Researcher: The target is an AbrB/MazE/SpoVT family DNA-binding domain-containing protein from Thermoprotei, with this sequence: MLLRELEVRYARFTLKVDEKGRVTIPQVVRELLGIEPGTLVEMSLDESTKSVIIKPVFSGVVVSYRVSLRSREELVEAIRTVLEEGSELKQVECKELECLIRVLALDTAVAEQVAEKLRLRGLNLVEYSIL

The starting design is a 70-residue minibinder: QITLIEIIIEAVRRFAELQEEAHKKGKKGNLKLTIKQQSSRKDKKKLKVEIKIESEDEEEIEILELEAIQ

Predicted starting complex, target first:
Amino acid sequence: MLLRELEVRYARFTLKVDEKGRVTIPQVVRELLGIEPGTLVEMSLDESTKSVIIKPVFSGVVVSYRVSLRSREELVEAIRTVLEEGSELKQVECKELECLIRVLALDTAVAEQVAEKLRLRGLNLVEYSIL
Amino acid sequence: QITLIEIIIEAVRRFAELQEEAHKKGKKGNLKLTIKQQSSRKDKKKLKVEIKIESEDEEEIEILELEAIQ
Repeated sequence: MLLRELEVRYARFTLKVDEKGRVTIPQVVRELLGIEPGTLVEMSLDESTKSVIIKPVFSGVVVSYRVSLRSREELVEAIRTVLEEGSELKQVECKELECLIRVLALDTAVAEQVAEKLRLRGLNLVEYSIL
Repeated sequence: QITLIEIIIEAVRRFAELQEEAHKKGKKGNLKLTIKQQSSRKDKKKLKVEIKIESEDEEEIEILELEAIQ
């Protein structure tokens, strides 16, 4: 089952605060945002709404590329294309020949360059999103 | 640098092989490759990858630990 980016992006999670004031960030959220053990996060408090926003502290943007492949060699070519532009591969999820490739790109411009290069190389990029 | 790219590609090739094997067995599951650890020192590149194969009635996990040869 492929990730439904829109559902995850707006999903709600009910979490329990433990006796030391800690909560566990759900794994699906950590994967989407590129959060790993050791990742610094910034917590911003908005007292007027009684809410917090947690953001990872790194330079770059998380990008998801959805590709529809004709062969396994096309997957390798897609990943090589991503890596050639300096993006860091985080995850590949495939159901049959439809794959979601998640990377950390330097910025939005690099993310768009990768998208264009995938298509120039004849790969069927169905869609992409920058988080 | 270039070496890290090639060991990532090796992991992706293994992932693609597992896709083909699952297809030959008639499994219509979800396959997920996750980079669990990567390190890029001047003289040593390491990659740890989890490949998870999920179907409706089973889950298989393969861990790859790859090092660059220098």

How does it sit on the target?

Modeller: All the complexes here are computed models, and the outcomes are predictions drawn from them, not measurements. The binder's first strand pairs with a target strand, with backbone hydrogen bonds from Leu31, Leu33 and Ile35 to target Cys94, Val92 and Lys90, respectively. Its first helix lays Ile5, Ile8, Ile9 and Val12 across a hydrophobic helical face formed by target Leu75, Val76, Ile79 and Leu83.

Binder Phe15 lies between the target's helix and strand, and binder Gln19 touches target Cys94. Binder Glu6, Arg13 and Glu20 form salt bridges with target Arg80, Glu73 and Arg72. Each trial is compared with the working design, the best so far.

Researcher: What happens with His23Ser, in the binder's first helix?

Modeller: It ranks lower. Histidine has no stable target contact here, and serine only grazes target Arg72. Elsewhere, binder Gln19 leaves target Cys94 and binder Gln38 loses a hydrogen bond to target Glu88. Serine is a poor helix former, so the cost may be indirect.

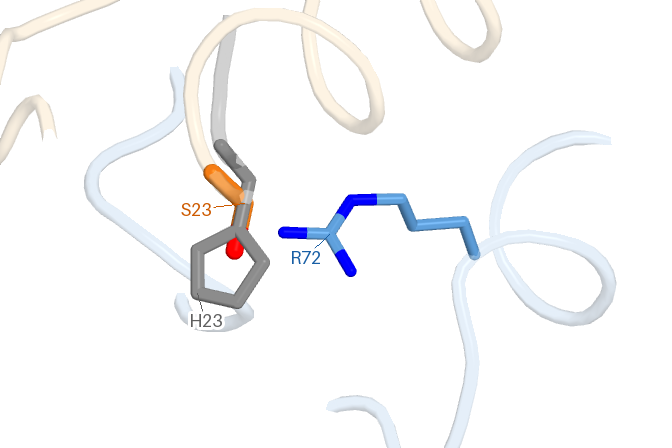
His23Ser near target Arg72, with the old side chain gray, the new one orange and the target's residues blue. Dashes in these pictures mark polar contacts in a single prediction; the text follows the consensus of the predictions, so the two can differ.

Researcher: And Ile5Glu together with Lys32Ile?

Modeller: That pair ranks far lower. In the helix, position 5 trades hydrophobic contact with target Leu83 for a salt bridge to Arg80. On the strand, position 32 keeps target Glu93 but loses Gln91. The binder shifts, and its Ile8 also leaves target Leu83. Disturbed hydrophobic packing is a plausible cause, though neither swap is isolated.

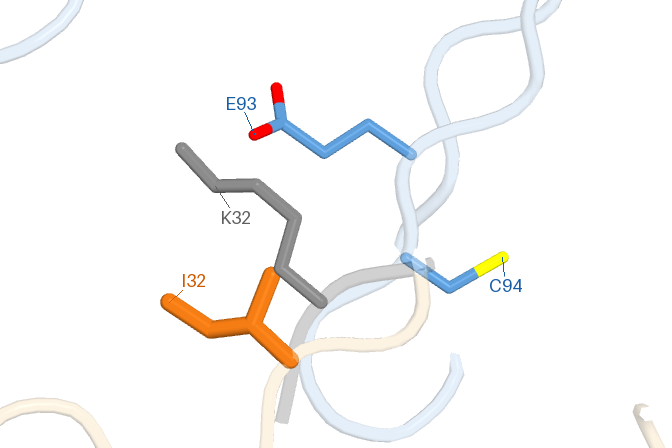
Lys32Ile by target Glu93 and Cys94, with the old binder overlaid on the new pose.

Researcher: What about Ala22Leu, in the first helix?

Modeller: It ranks higher and joins the working design. Neither alanine nor leucine makes a lasting target contact, so the contacts don't explain the gain.

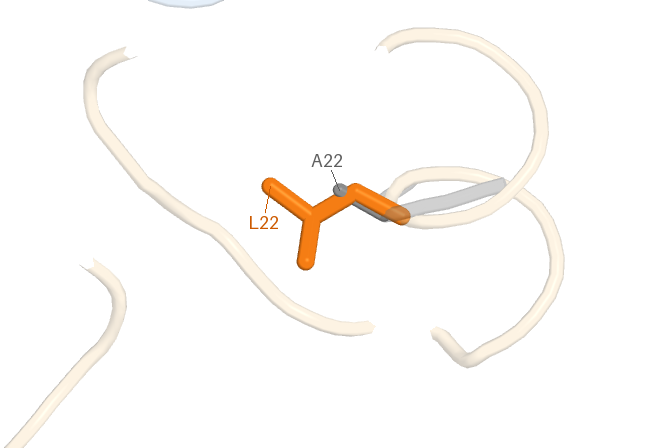
Ala22Leu, with no target residue near enough to draw.

Researcher: How does Gln37Pro fare on the first strand?

Modeller: It ranks lower. Proline touches target Glu36, where glutamine had no regular partner, but binder Gln38 comes away from target Glu88. Proline restricts the backbone and lacks an amide hydrogen, which may suit this strand poorly.

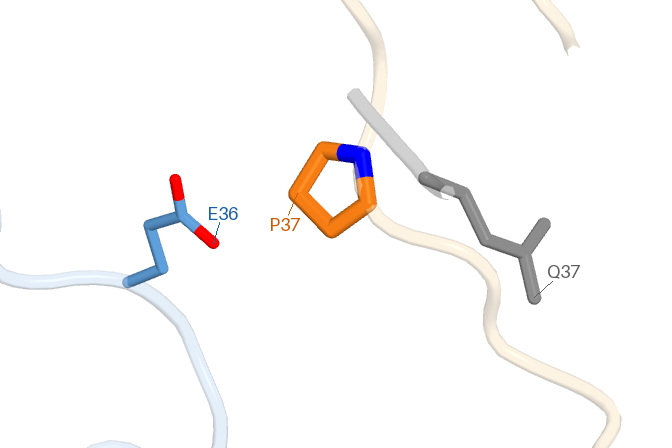
Gln37Pro beside target Glu36.

Researcher: What does Gln19Ala do?

Modeller: The design ranks lower. In the working design, this helix glutamine reaches both Arg72 and Cys94 on the target. Alanine keeps only Arg72, which suggests it is too short to span the gap to the target's strand.

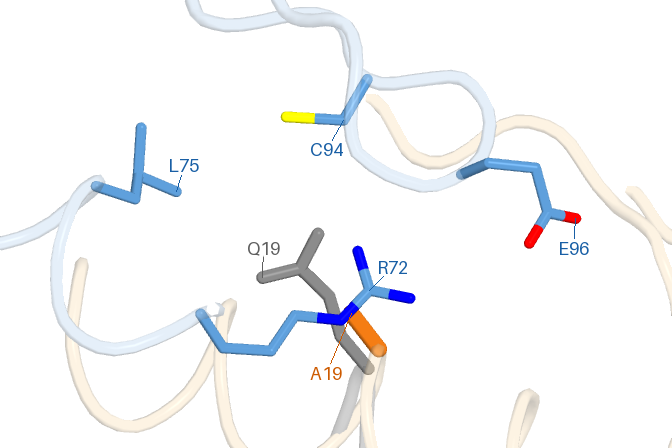
Gln19Ala among target Arg72, Leu75, Cys94 and Glu96.

Researcher: And Gln19Val at the same position?

Modeller: This one ranks far lower. Valine keeps target Cys94 but loses Arg72, and binder Ile5 and Ile9 lose target Leu83 and Val76, respectively. Valine is short, nonpolar and branched near the backbone, so it may both lack glutamine's reach and strain the helix.

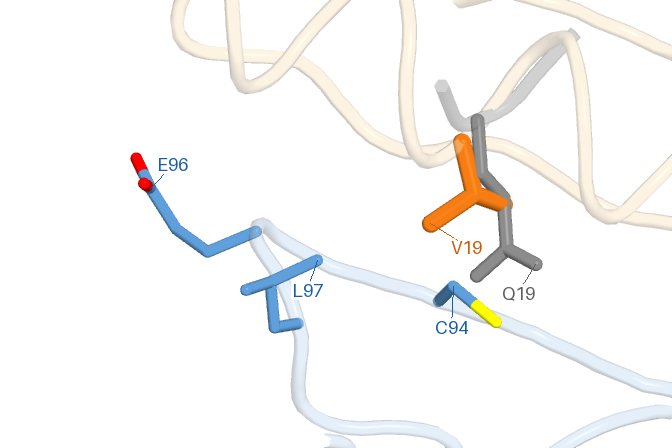
Gln19Val by target Cys94, Glu96 and Leu97, with the old binder overlaid on the new pose.

Researcher: What comes of Leu33Met with Ile35Val?

Modeller: Together they rank lower. Both strand positions keep their backbone hydrogen bonds. Methionine adds packing against target Val92, while the smaller valine holds target Leu89 but no longer rests against Lys90. That loss may matter, but either swap could be responsible.

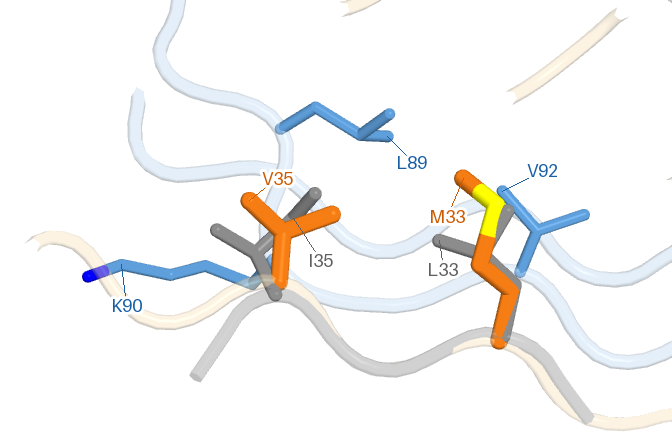
Leu33Met and Ile35Val opposite target Leu89, Lys90 and Val92.

Researcher: How about Glu6Leu, early in the helix?

Modeller: It ranks far lower. The salt bridge to target Arg80 disappears, leucine finds no stable partner, and binder Ile9 trades target Val76 for Leu83. An acidic side chain probably suits this spot near an arginine better than a hydrophobic one, though that doesn't show the bridge itself is required.

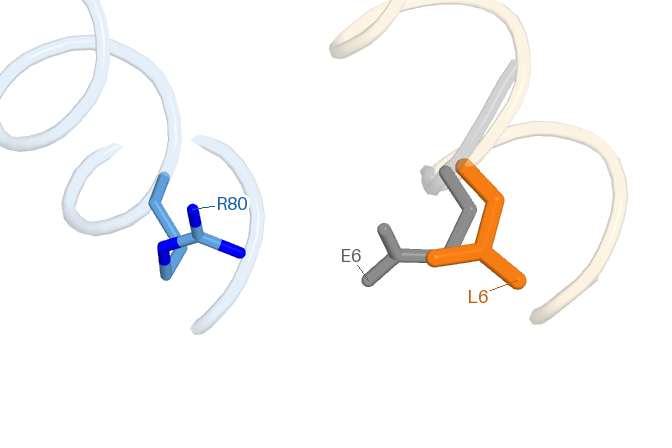
Glu6Leu near target Arg80.

Researcher: Back on the strand, what does Leu33Phe give?

Modeller: A design that ranks far lower. The backbone bond to target Val92 survives, and the ring now presses against that valine. However, binder Phe15 loses its own contact with it, and binder Gln19 leaves target Arg72. The added bulk may be crowding the binder's helix.

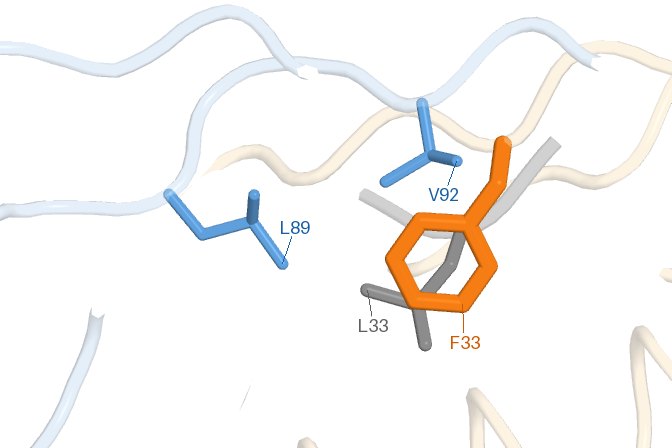
Leu33Phe next to target Leu89 and Val92.

Researcher: And Leu33Gly?

Modeller: That also ranks far lower. The binder slides along the target's strand: position 33 now bonds to target Cys94 in place of Val92, which pairs with binder Ile35. Binder Asn30 loses target Glu93. Glycine is flexible and has no side chain, so it may fail to hold the strands in register.

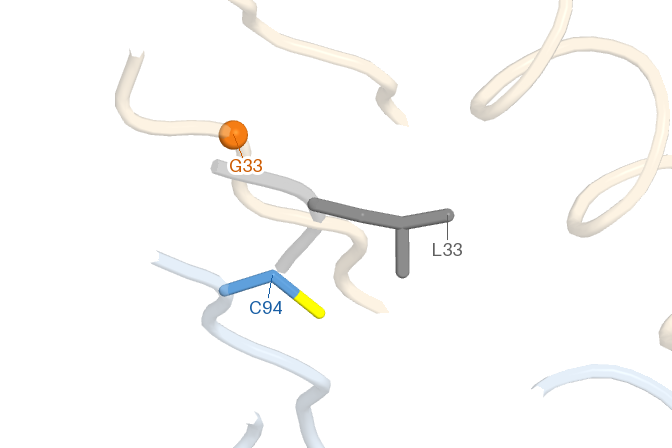
Leu33Gly by target Cys94, with the old binder overlaid on the new pose.

Researcher: Where does Ile35Arg rank?

Modeller: Far lower. Arginine retains isoleucine's contacts with target Leu89 and Lys90, including the backbone bond, and also touches Glu88. But binder Gln38 loses that glutamate, and binder Asn30 loses target Glu93. A compact hydrophobic residue probably fits beside target Leu89 better than a long charged one.

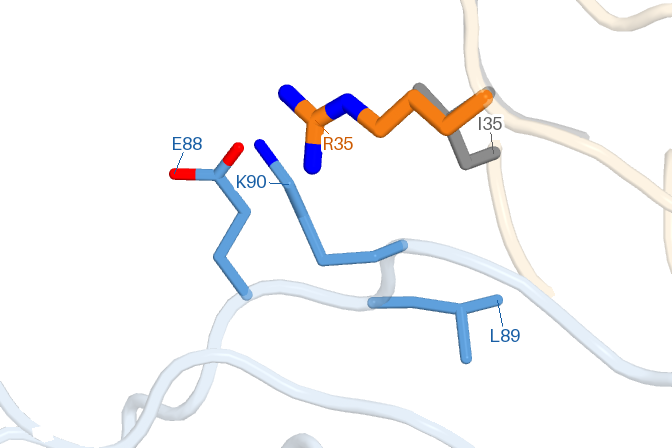
Ile35Arg alongside target Glu88, Leu89 and Lys90.

Researcher: What is the effect of Phe15Ile?

Modeller: The variant ranks far lower. Phenylalanine reaches from the binder's helix to target Leu75, Val92 and Cys94. Isoleucine touches only target Arg72, and the binder docks differently. Both are hydrophobic, so the ring's size and shape seem to be what seats the binder there.

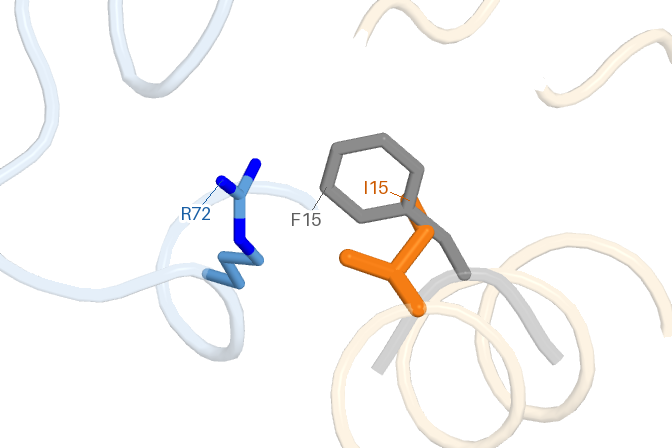
Phe15Ile by target Arg72, with the old binder overlaid on the new pose.

Researcher: What about the strand swaps Leu31Met and Lys32Leu together?

Modeller: They rank about level with the working design and aren't kept. Position 31 retains its backbone bond to target Cys94. Position 32 gives up a salt bridge to target Glu31, still lies against target Gln91 and Glu93, and picks up target Arg4. These positions appear tolerant, unless the swaps offset each other.

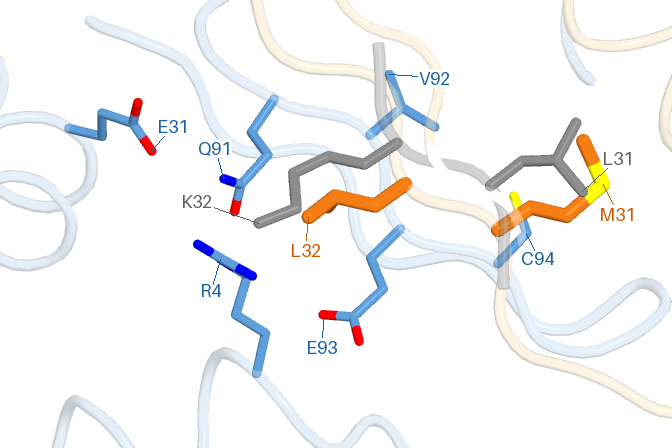
Leu31Met and Lys32Leu with target Arg4, Glu31 and Gln91 through Cys94.

Researcher: And Ile9Leu, in the helix?

Modeller: The ranking is essentially unchanged, so isoleucine stays. Leucine keeps target Ile79 and Arg80 and exchanges Val76 for Leu83, while binder Arg13 also leaves target Val76. This hydrophobic face seems to accept either isomer.

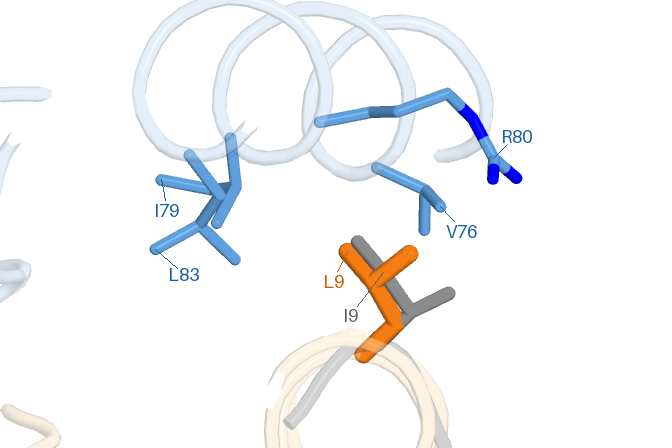
Ile9Leu against target Val76, Ile79, Arg80 and Leu83.

Researcher: How does the trial with Gln19Glu and Lys27Glu turn out?

Modeller: It ranks far lower. Beforehand, Gln19 touches target Arg72 and Cys94, and Lys27, in a binder loop, just brushes target Glu96. Afterwards the binder can't be placed reliably, so there are no new contacts to interpret. Repulsion from target Glu96 is possible, but neither swap can be singled out.

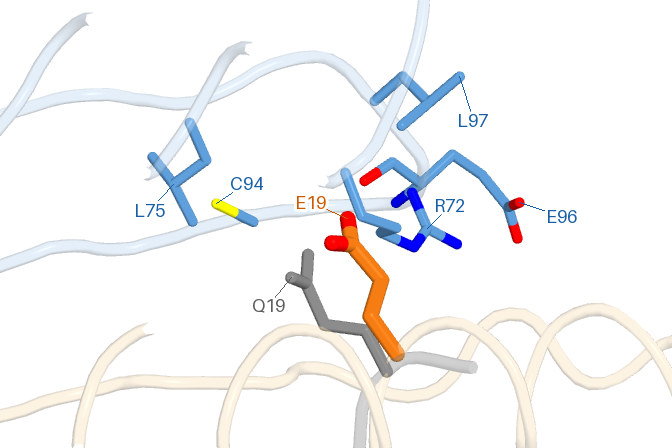
Gln19Glu by target Arg72, Cys94 and Glu96, with the variant overlaid on the earlier design's pose.

Researcher: What about Glu6Asp with Gln19Arg?

Modeller: The pair ranks higher, and both swaps join Leu22 in the working design. Arg19 gives up target Arg72, keeps Cys94, and hydrogen bonds to the backbone of target loop residues Leu69, Glu96 and Leu97. Binder Ala16 now meets target Arg72, and binder His23 meets target Glu96.

The shorter Asp6 stays acidic but loses the salt bridge to target Arg80. Arginine's long reach and its ability to donate hydrogen bonds to backbone carbonyls offer a plausible explanation, but no trial separates the two swaps.

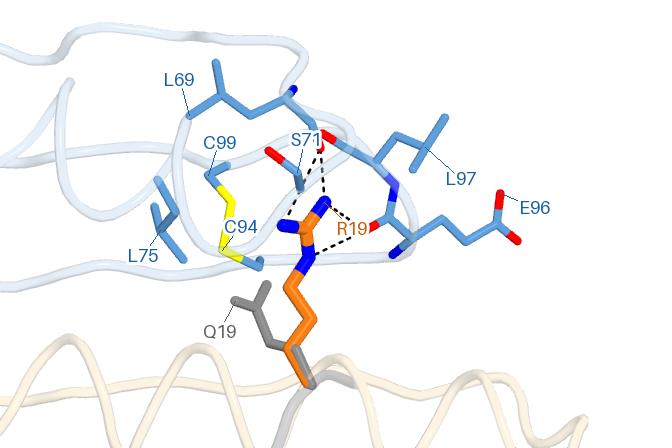
Gln19Arg by target Leu69, Cys94, Glu96 and Leu97, with the old binder overlaid on the new pose.

Researcher: How do His23Tyr and Arg41Lys do together?

Modeller: They rank far lower. Tyrosine loses histidine's contact with target Glu96, while strand position 41 has no consistent target contact either way. Along the helix, binder Ile5 leaves target Leu83 and binder Ile9 leaves target Val76 and Ile79. The larger ring may unseat the helix, though the lysine could contribute.

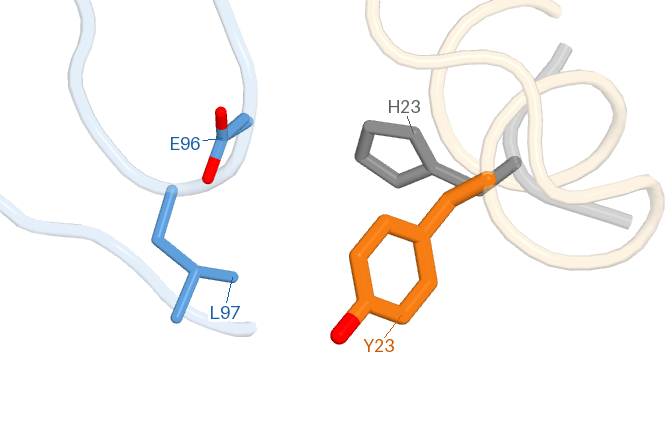
His23Tyr near target Glu96 and Leu97.

Researcher: And Glu67Asp, in the binder's third strand?

Modeller: It ranks far lower. Neither residue engages the target, yet binder Ile5, Ile9 and His23 lose target Leu83, Ile79 and Glu96, respectively. No direct contact explains this. Aspartate favors strands less than glutamate does, so the effect may pass through the binder's fold.

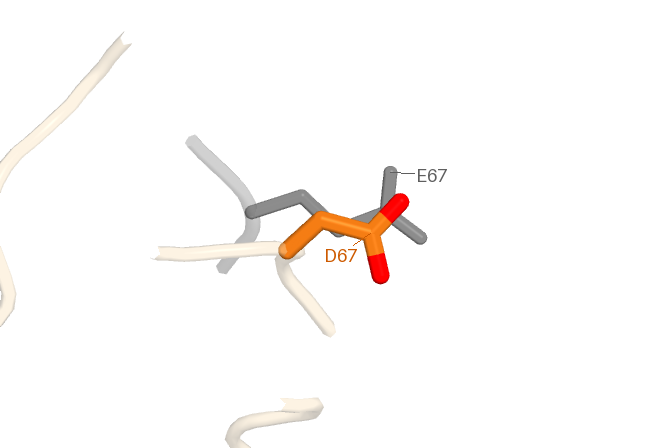
Glu67Asp, with the old binder overlaid on the new pose and no target residue near enough to draw.

Researcher: Which design is best overall?

Modeller: The one carrying Glu6Asp, Gln19Arg and Ala22Leu. It ranks far higher than the start, and its interface is predicted with confidence. Its sequence is: QITLIDIIIEAVRRFAELREELHKKGKKGNLKLTIKQQSSRKDKKKLKVEIKIESEDEEEIEILELEAIQ

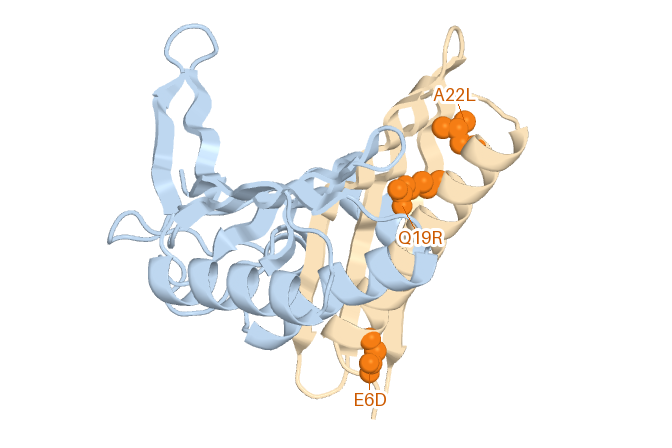
The final complex, with the target pale blue, the binder pale orange and side chains that differ from the start as orange spheres.

Researcher: So what does this target want from a binder?

Modeller: The predictions favor a helix covering its hydrophobic face and a strand paired with its own. On the binder's helix, that means aliphatic side chains at 5, 8, 9 and 12, with isoleucine or leucine at 9, and phenylalanine at 15 against target Leu75, Val92 and Cys94. At binder position 19 they favor a long hydrogen bond donor, with arginine ranking best when accompanied by aspartate at 6. Leucine is preferred at 22 and histidine at 23, while binder Glu20 keeps its salt bridge to target Arg72.

On the binder's strand, positions 31, 33 and 35 carry the backbone pairing. Leucine at 33 and isoleucine at 35 do best among the residues tried, while 31 and 32 appear more permissive.

The predictions argue against leucine at binder position 6, isoleucine at 15, short nonpolar residues at 19, and glutamates at 19 and 27 together. They also disfavor glycine or phenylalanine at 33, arginine at 35 and proline at 37. Even a conservative swap away from the target, such as Glu67Asp, can be costly, and a new contact has to be weighed against what the rest of the interface loses.